Substitutions in a minibinder designed against a Novosphingobium thioesterase

The target was a thioesterase from Novosphingobium.

Target sequence: MAKPDPALLDASRYPFHHQIVPRFADLDLNRHINNVTMAAYIEDARVRFYEASGYRKHLTGLSTMVVSLNLEYLNQTHYPDPVTIACAVERVGRTSMTMIHVVTQNEVPVVFSRCVTVAVDASGQTVAIPELLNEWTLRP

Starting binder sequence: MSEIERVIYEALRRAGVEGEVRIEKVDEDRYEVYDEDDDEPFALVRVANSPEYPDNKFVNVALYDEDGNLVSEQILPIPH

Predicted starting complex, target first:
Amino acid sequence: MAKPDPALLDASRYPFHHQIVPRFADLDLNRHINNVTMAAYIEDARVRFYEASGYRKHLTGLSTMVVSLNLEYLNQTHYPDPVTIACAVERVGRTSMTMIHVVTQNEVPVVFSRCVTVAVDASGQTVAIPELLNEWTLRP
Amino acid sequence: MSEIERVIYEALRRAGVEGEVRIEKVDEDRYEVYDEDDDEPFALVRVANSPEYPDNKFVNVALYDEDGNLVSEQILPIPH
Repeated sequence: MAKPDPALLDASRYPFHHQIVPRFADLDLNRHINNVTMAAYIEDARVRFYEASGYRKHLTGLSTMVVSLNLEYLNQTHYPDPVTIACAVERVGRTSMTMIHVVTQNEVPVVFSRCVTVAVDASGQTVAIPELLNEWTLRP
Repeated sequence: MSEIERVIYEALRRAGVEGEVRIEKVDEDRYEVYDEDDDEPFALVRVANSPEYPDNKFVNVALYDEDGNLVSEQILPIPH
């Protein structure tokens, strides 16, 4: 139903990439990477992005909380070829961050995902986030 | 309309679903969504707690095409 903007599916515009080689156990009955595992791959890439971008250092004493997540399944995946998860910041608000991900296999987009998080303190209150992630947006 | 149903409608809207739908509760934490005249659901809904923040509940709306392939998931929080 919802279709991502085609400009968001060009993985070469994303500043961060992480590759994962599927395991046989990651497949569903149709021999595709099952959807729960795909979401887990995307989450793993996002955590690695936090490290690479320096965002994790600004979260000392803070946590992130997902406030919305969507996944669009664009094409079937194939075993055993690796997948690449590309990550970028789409928008930084005062307390929220919107991240986008495109997963490719053999240069074909297979999943697009948008995740909105907020930074929270130990009491669960939202707090302002740093602007340092602006350099990690999509490239022209 | 219940709070959970309001979140389901928002998830459907974000997925680009337009027009009238029928939402049926089928278990404590599960719903099915139908086109008005269809006997088969085009979306399955689960309500679950966040594993990271157990007091927070989310609605997961999974949308399927005519062949039964999962095409979209929309995951939204239920307000406290």

Every structure and binding outcome described here was computed rather than measured.

The first design changed binder L to K at position 70, a loop site that packed against target N35 and Y73. The predicted outcome was a loss of affinity. The lysine kept only the Y73 contact, suggesting that a flexible, charged chain fitted less well than leucine. The starting binder remained the parent sequence.

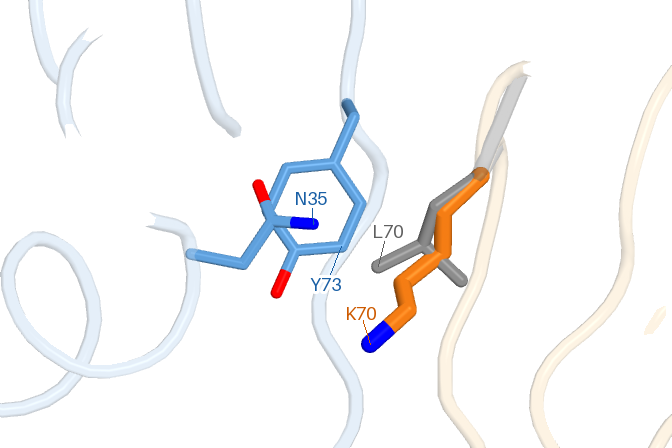
L to K at binder position 70 near target N35 and Y73, with the old side chain gray, the new one orange and target residues blue. Throughout, dashed lines are the polar contacts of just the one model drawn; only those that persist from model to model count as bonds in the text.

Design 2 changed E to A at position 52, a loop site that grazed target T64. Modelling suggested essentially unchanged binding, and the parent was kept. Alanine made no stable contact, so the glutamate had probably contributed little.

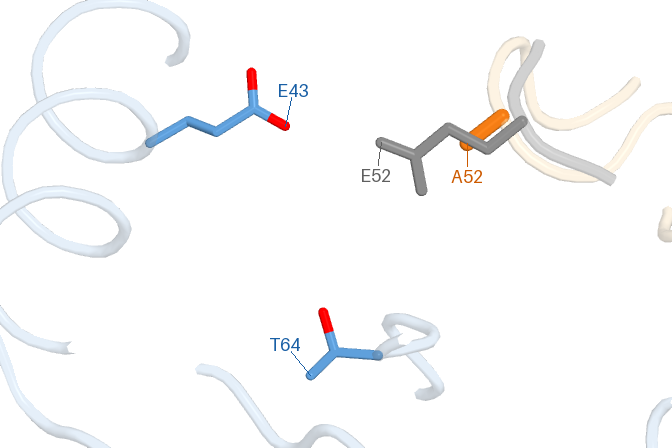
E to A at position 52, with target E43 and T64.

Design 3 changed E to I at position 73, in the binder's fifth strand. The glutamate paired with the backbone of target L71, and both hydrogen-bonded to and packed against target Y73. The substitution pushed predicted binding sharply downward and was dropped. Isoleucine kept the pairing and packing but lost the hydrogen bond to the tyrosine, which may explain part of the decline.

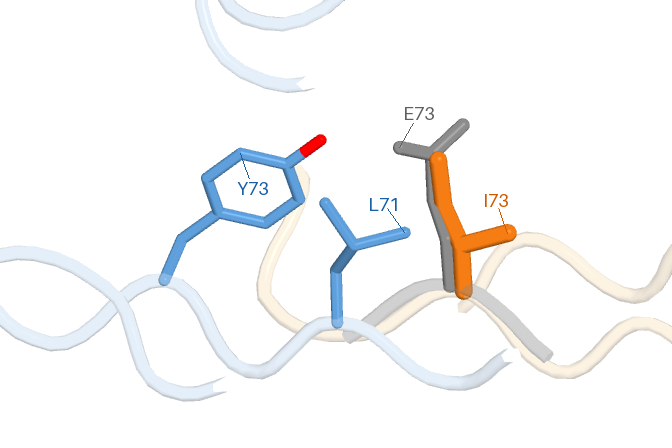
E to I at position 73, with target L71 and Y73.

Design 4 combined A to K at position 15, Y to L at 53 and F to A at 58. The helical alanine had formed a backbone hydrogen bond with target A2, while the tyrosine and phenylalanine lay against target M65 and V66, respectively. A large loss of affinity was predicted. The lysine bonded to target N70 and formed a salt bridge with target E72, which lost its bonds to binder S72 and Q74. Both aromatic contacts disappeared, and the new charge pair apparently could not compensate.

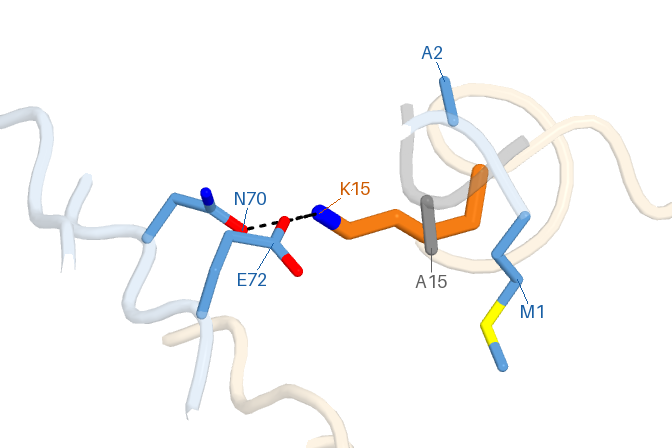
A to K at position 15, with target M1, A2, N70 and E72.

Design 5 combined R to M at position 14, E to V at 73 and P to L at 77. The helical arginine had brushed target A2 and S68, the glutamate engaged target L71 and Y73, and the proline rested on target V67. Calculations indicated similar binding, so the parent stood. The valine packed on target L71, while the leucine reached target M65 and bonded to the V67 backbone. Gains and losses may have cancelled.

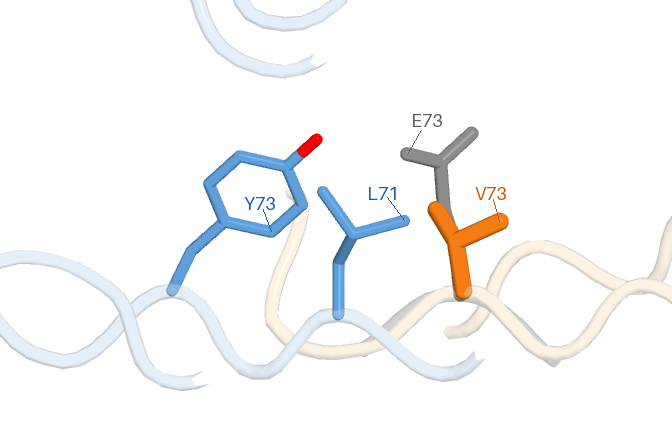
E to V at position 73, with target L71 and Y73.

Design 6 changed N to H at position 69, a loop site in marginal contact with target Q76. Predicted binding hardly moved, and the substitution was not retained. Histidine found no steady partner, consistent with a peripheral position.

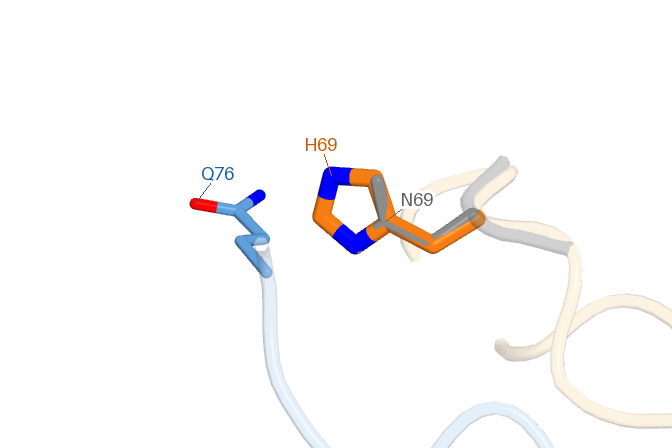
N to H at position 69, with target Q76.

Design 7 combined N to I at position 56, V to W at 71 and E to Y at 73. The asparagine had skimmed target M65, and the other two paired with the backbones of target Y73 and L71, respectively. Predicted affinity fell greatly. No reliable complex was obtained; two bulky rings may have crowded the paired strands.

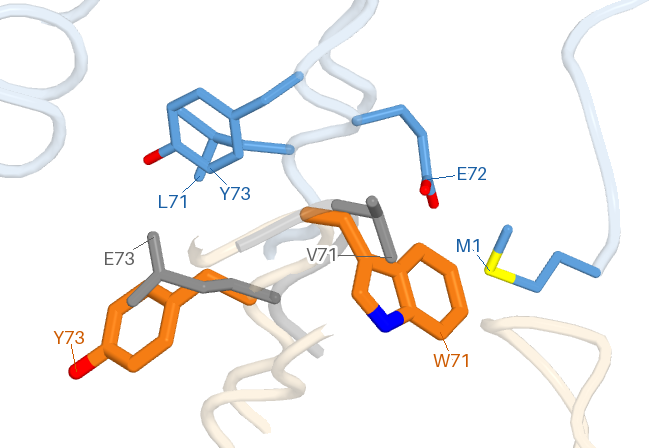
E to Y at position 73 and V to W at 71, with target M1, L71, E72 and Y73.

Design 8 combined E to Q at position 73, I to N at 75 and L to F at 76. These strand residues had, respectively, engaged target L71 and Y73, paired with and packed on target L69, and grazed target S68. Modelling suggested much poorer binding. The binder could not be placed with confidence, although a polar asparagine beside the target's leucine was one plausible liability.

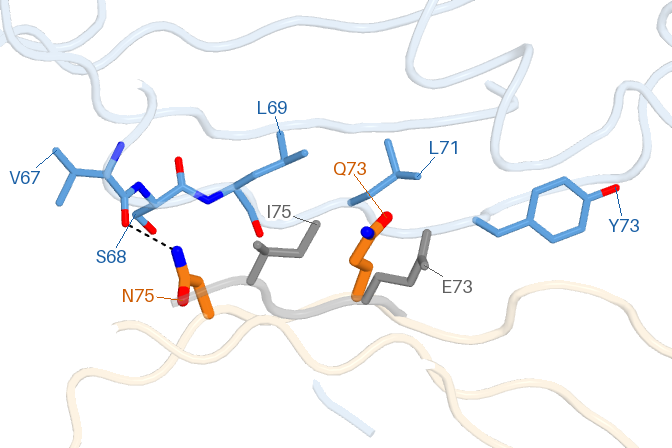
E to Q at position 73 and I to N at 75, with target V67, S68, L69, L71 and Y73.

Design 9 combined E to L at position 52, F to L at 58 and L to N at 76. The phenylalanine had packed on target V66, while the others lightly touched target T64 and S68. Together they drove predicted binding far down. Binder L52 now met target M65, but binder Y53 lost that contact and L58 only brushed target V67. Bonds to target A2 and E72 also lapsed, suggesting a wider disturbance.

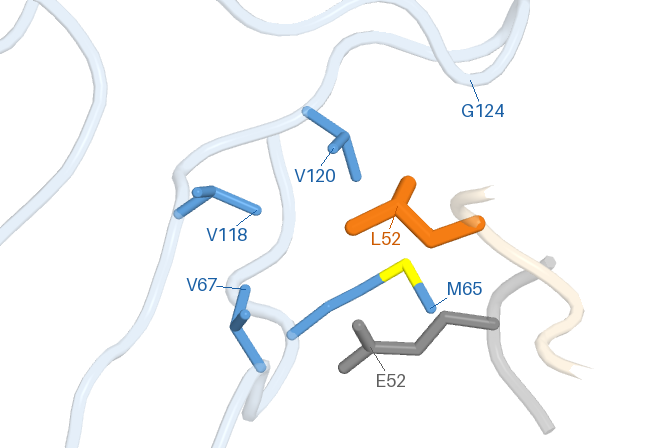
E to L at position 52, with the old binder overlaid on the new pose near target M65, V67, V118, V120 and G124.

Design 10 combined L to F at position 70, I to T at 75 and P to V at 77, sites that packed on target N35 and Y73, L69, and V67, respectively. The prediction was a large loss of affinity. With no dependable pose, the cause remained unresolved, though threonine offered less hydrophobic surface than isoleucine.

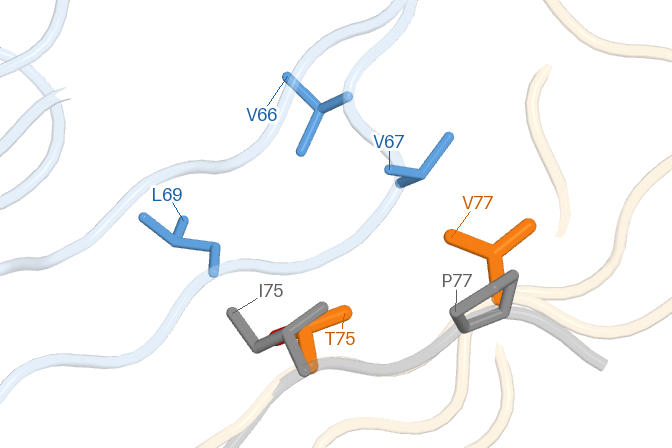
I to T at position 75 and P to V at 77, overlaid on the earlier pose with target V66, V67 and L69.

Design 11 combined R to Q at position 14, L to Q at 70 and S to N at 72. The arginine had grazed target A2 and S68, the leucine packed on target N35 and Y73, and the serine hydrogen-bonded to target E72. Calculations pointed to far weaker binding. New hydrogen bonds reached target N35 and N70, but binder E73 stopped packing on target Y73 and binder Q74 released target E72. The added polar contacts seemingly did not offset these losses.

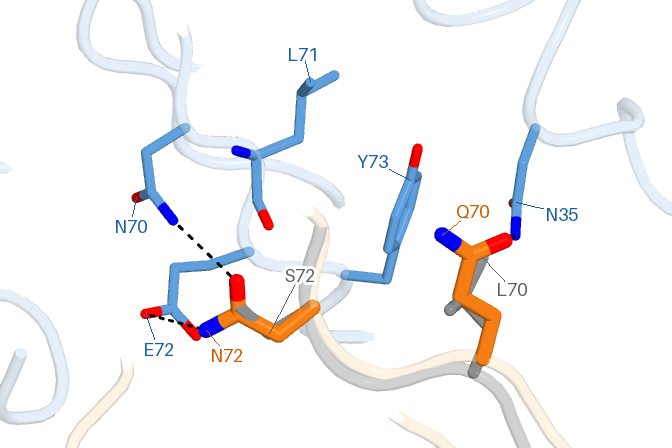
S to N at position 72 and L to Q at 70, with target N35, N70, L71, E72 and Y73.

Design 12 combined Y to G at position 53, L to Y at 70 and E to V at 73, replacing residues that contacted target M65, N35, L71 and Y73. Predicted binding moved downward, and the starting binder remained the parent. Binder Y70 hydrogen-bonded to target D28 and N35, but the glycine touched nothing, and the bond to target A2 and that from position 73 to target Y73 vanished. These losses may have outweighed the gains.

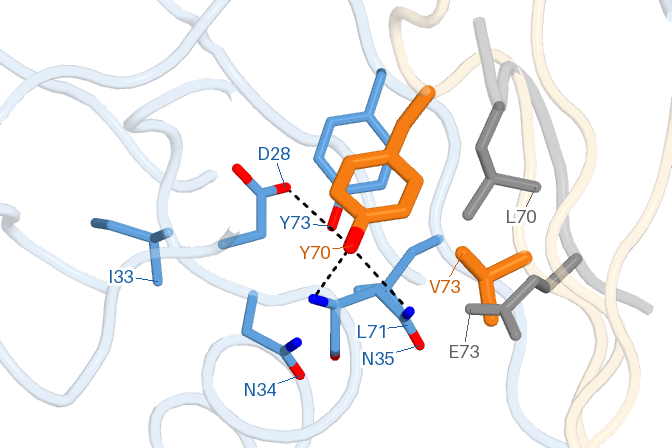
E to V at position 73 and L to Y at 70, with target D28, N34, N35, L71 and Y73.

Design 13 combined A to V at position 48, E to K at 52 and S to N at 72. The alanine had no stable target contact, the glutamate skimmed target T64, and the serine bonded to target E72. The predicted outcome was a gain of affinity, and this became the parent sequence. Binder N72 and the E73 backbone hydrogen-bonded to target N70, while binder Q74 left target E72 to pack on it. This cluster plausibly helped, but no substitution was isolated, and a similar cluster had not rescued design 11.

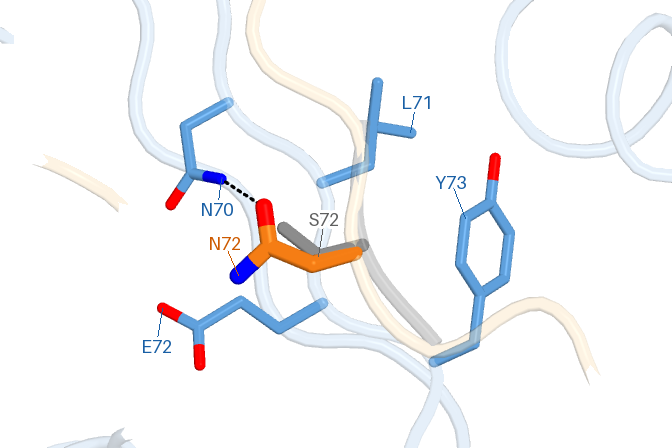
S to N at position 72, with target N70, L71, E72 and Y73.

Design 14 combined Y to W at position 53, Y to R at 64 and E to L at 73. Binder Y53 had contacted target S63 and M65, Y64 had no steady target partner, and E73 bonded to target N70, L71 and Y73. Modelling suggested much poorer binding than the new parent's. No trustworthy pose emerged to explain why.

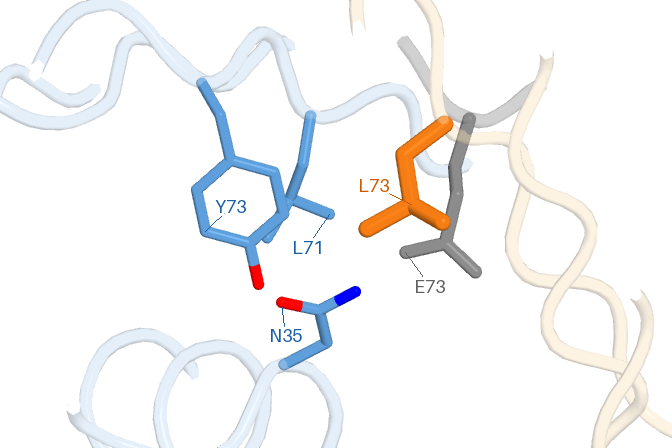
E to L at position 73, with target N35, L71 and Y73.

Design 15 changed R to M at position 14, which lightly touched target S68. This pushed predicted binding downward. Methionine made no lasting contact, but so faint an interaction did not readily explain the decline.

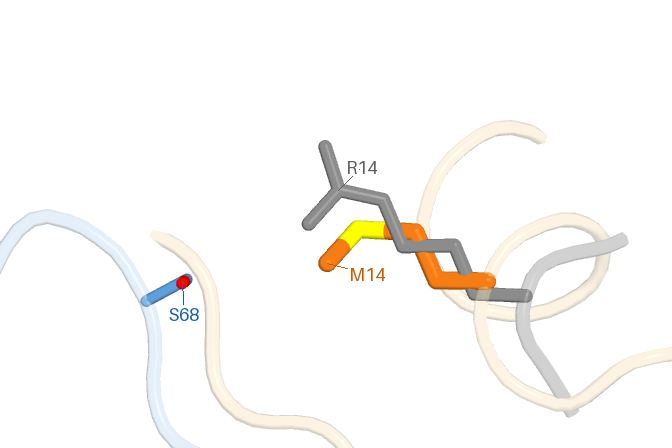
R to M at position 14, with target S68.

Design 16 changed Y to D at position 53, which hydrogen-bonded to target S63 and packed on target M65. A loss of affinity was predicted, and design 13 remained the parent. Aspartate made neither contact, probably being too short and polar to cover the methionine.

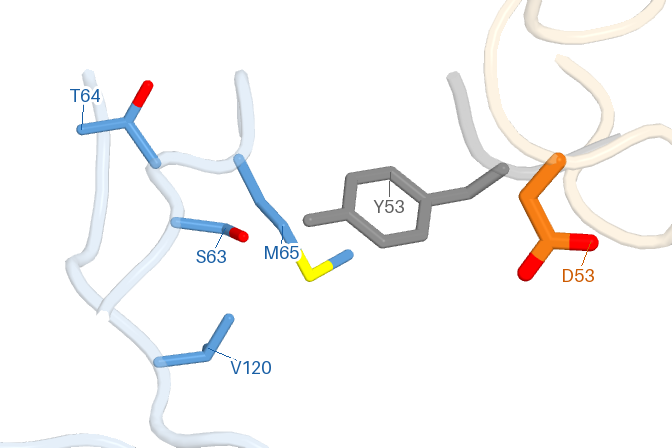
Y to D at position 53, with target S63, T64, M65 and V120.

Design 17 changed P to L at position 77, which rested on target V67. Calculations suggested better binding, and the substitution entered the parent sequence. Leucine kept the packing and added a backbone hydrogen bond to target V67, while binder F58 and L76 packed on target V66 and S68. Unlike proline, leucine has a backbone NH, which probably extended the strand pairing.

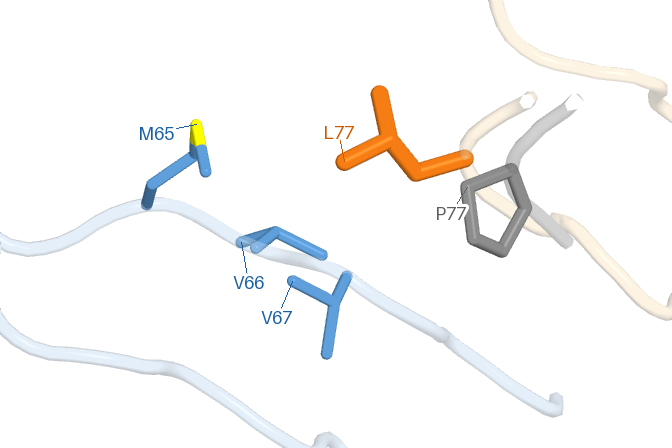
P to L at position 77, with target M65, V66 and V67.

Design 18 changed I to L at position 75, which paired with and packed against target L69. Predicted binding declined, and the parent was kept. Both contacts persisted and so offered no explanation, although β-branched isoleucine generally suits strands better.

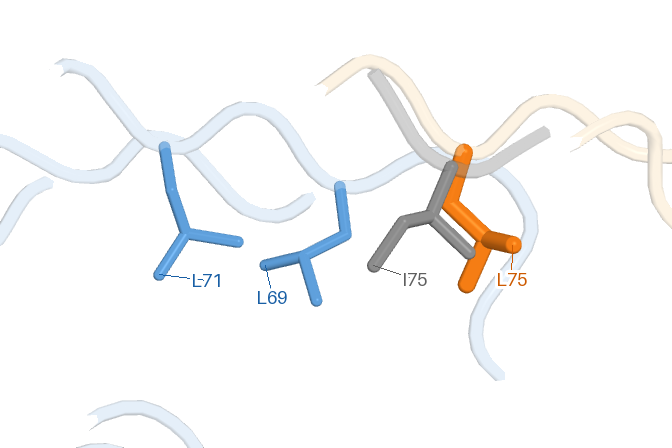
I to L at position 75, with target L69 and L71.

Design 19 combined Y to F at position 53, E to V at 73 and I to L at 75. The tyrosine had bonded to the target T64 backbone and packed on target M65 and V120, while the others engaged target L69, N70, L71 and Y73. Predicted affinity was about the same, and the parent stood. Phenylalanine preserved the ring packing, valine packed on target L71, and the strand pairing held. The lost side-chain hydrogen bonds thus appeared dispensable in this combination.

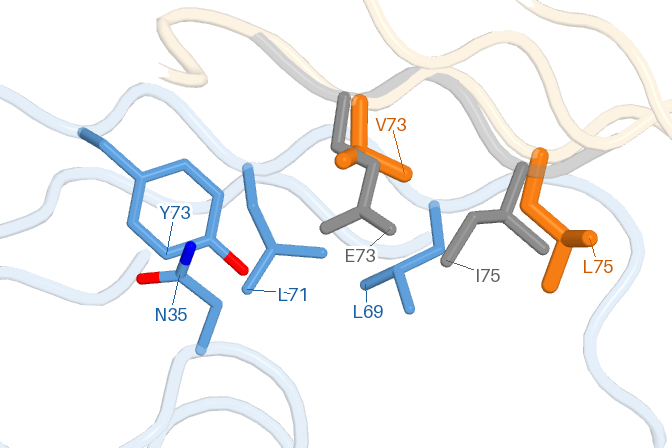
E to V at position 73 and I to L at 75, with target N35, L69, L71 and Y73.

Design 17 was the best overall, with a confidently modelled interface and better predicted binding than the start. It carried A to V at position 48, E to K at 52, S to N at 72 and P to L at 77.

Final binder sequence: MSEIERVIYEALRRAGVEGEVRIEKVDEDRYEVYDEDDDEPFALVRVVNSPKYPDNKFVNVALYDEDGNLVNEQILLIPH

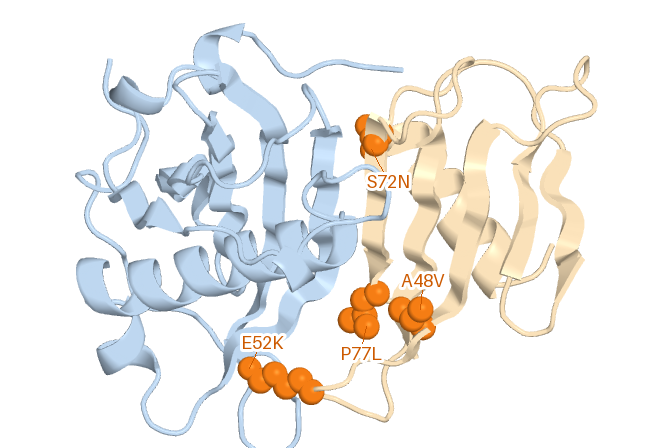
The final complex, with the target pale blue, the binder pale orange and side chains differing from the start as orange spheres.

Overall, the predictions favored a binder strand whose positions 71, 73, 75 and 77 paired with target Y73, L71, L69 and V67. They preferred leucine to proline at 77 and isoleucine to leucine at 75. Glutamate suited 73, where valine was tolerated in some combinations but isoleucine alone was costly. Asparagine at 72, facing target N70, belonged to a favorable combination. Around this strand, the predictions favored leucine at 70 against target N35 and Y73, tyrosine or possibly phenylalanine at 53 over target M65 and V120, phenylalanine at 58 on target V66, and arginine over methionine at 14. They disfavored lysine at 70, aspartate at 53 and combinations that traded hydrophobic packing for polar contacts.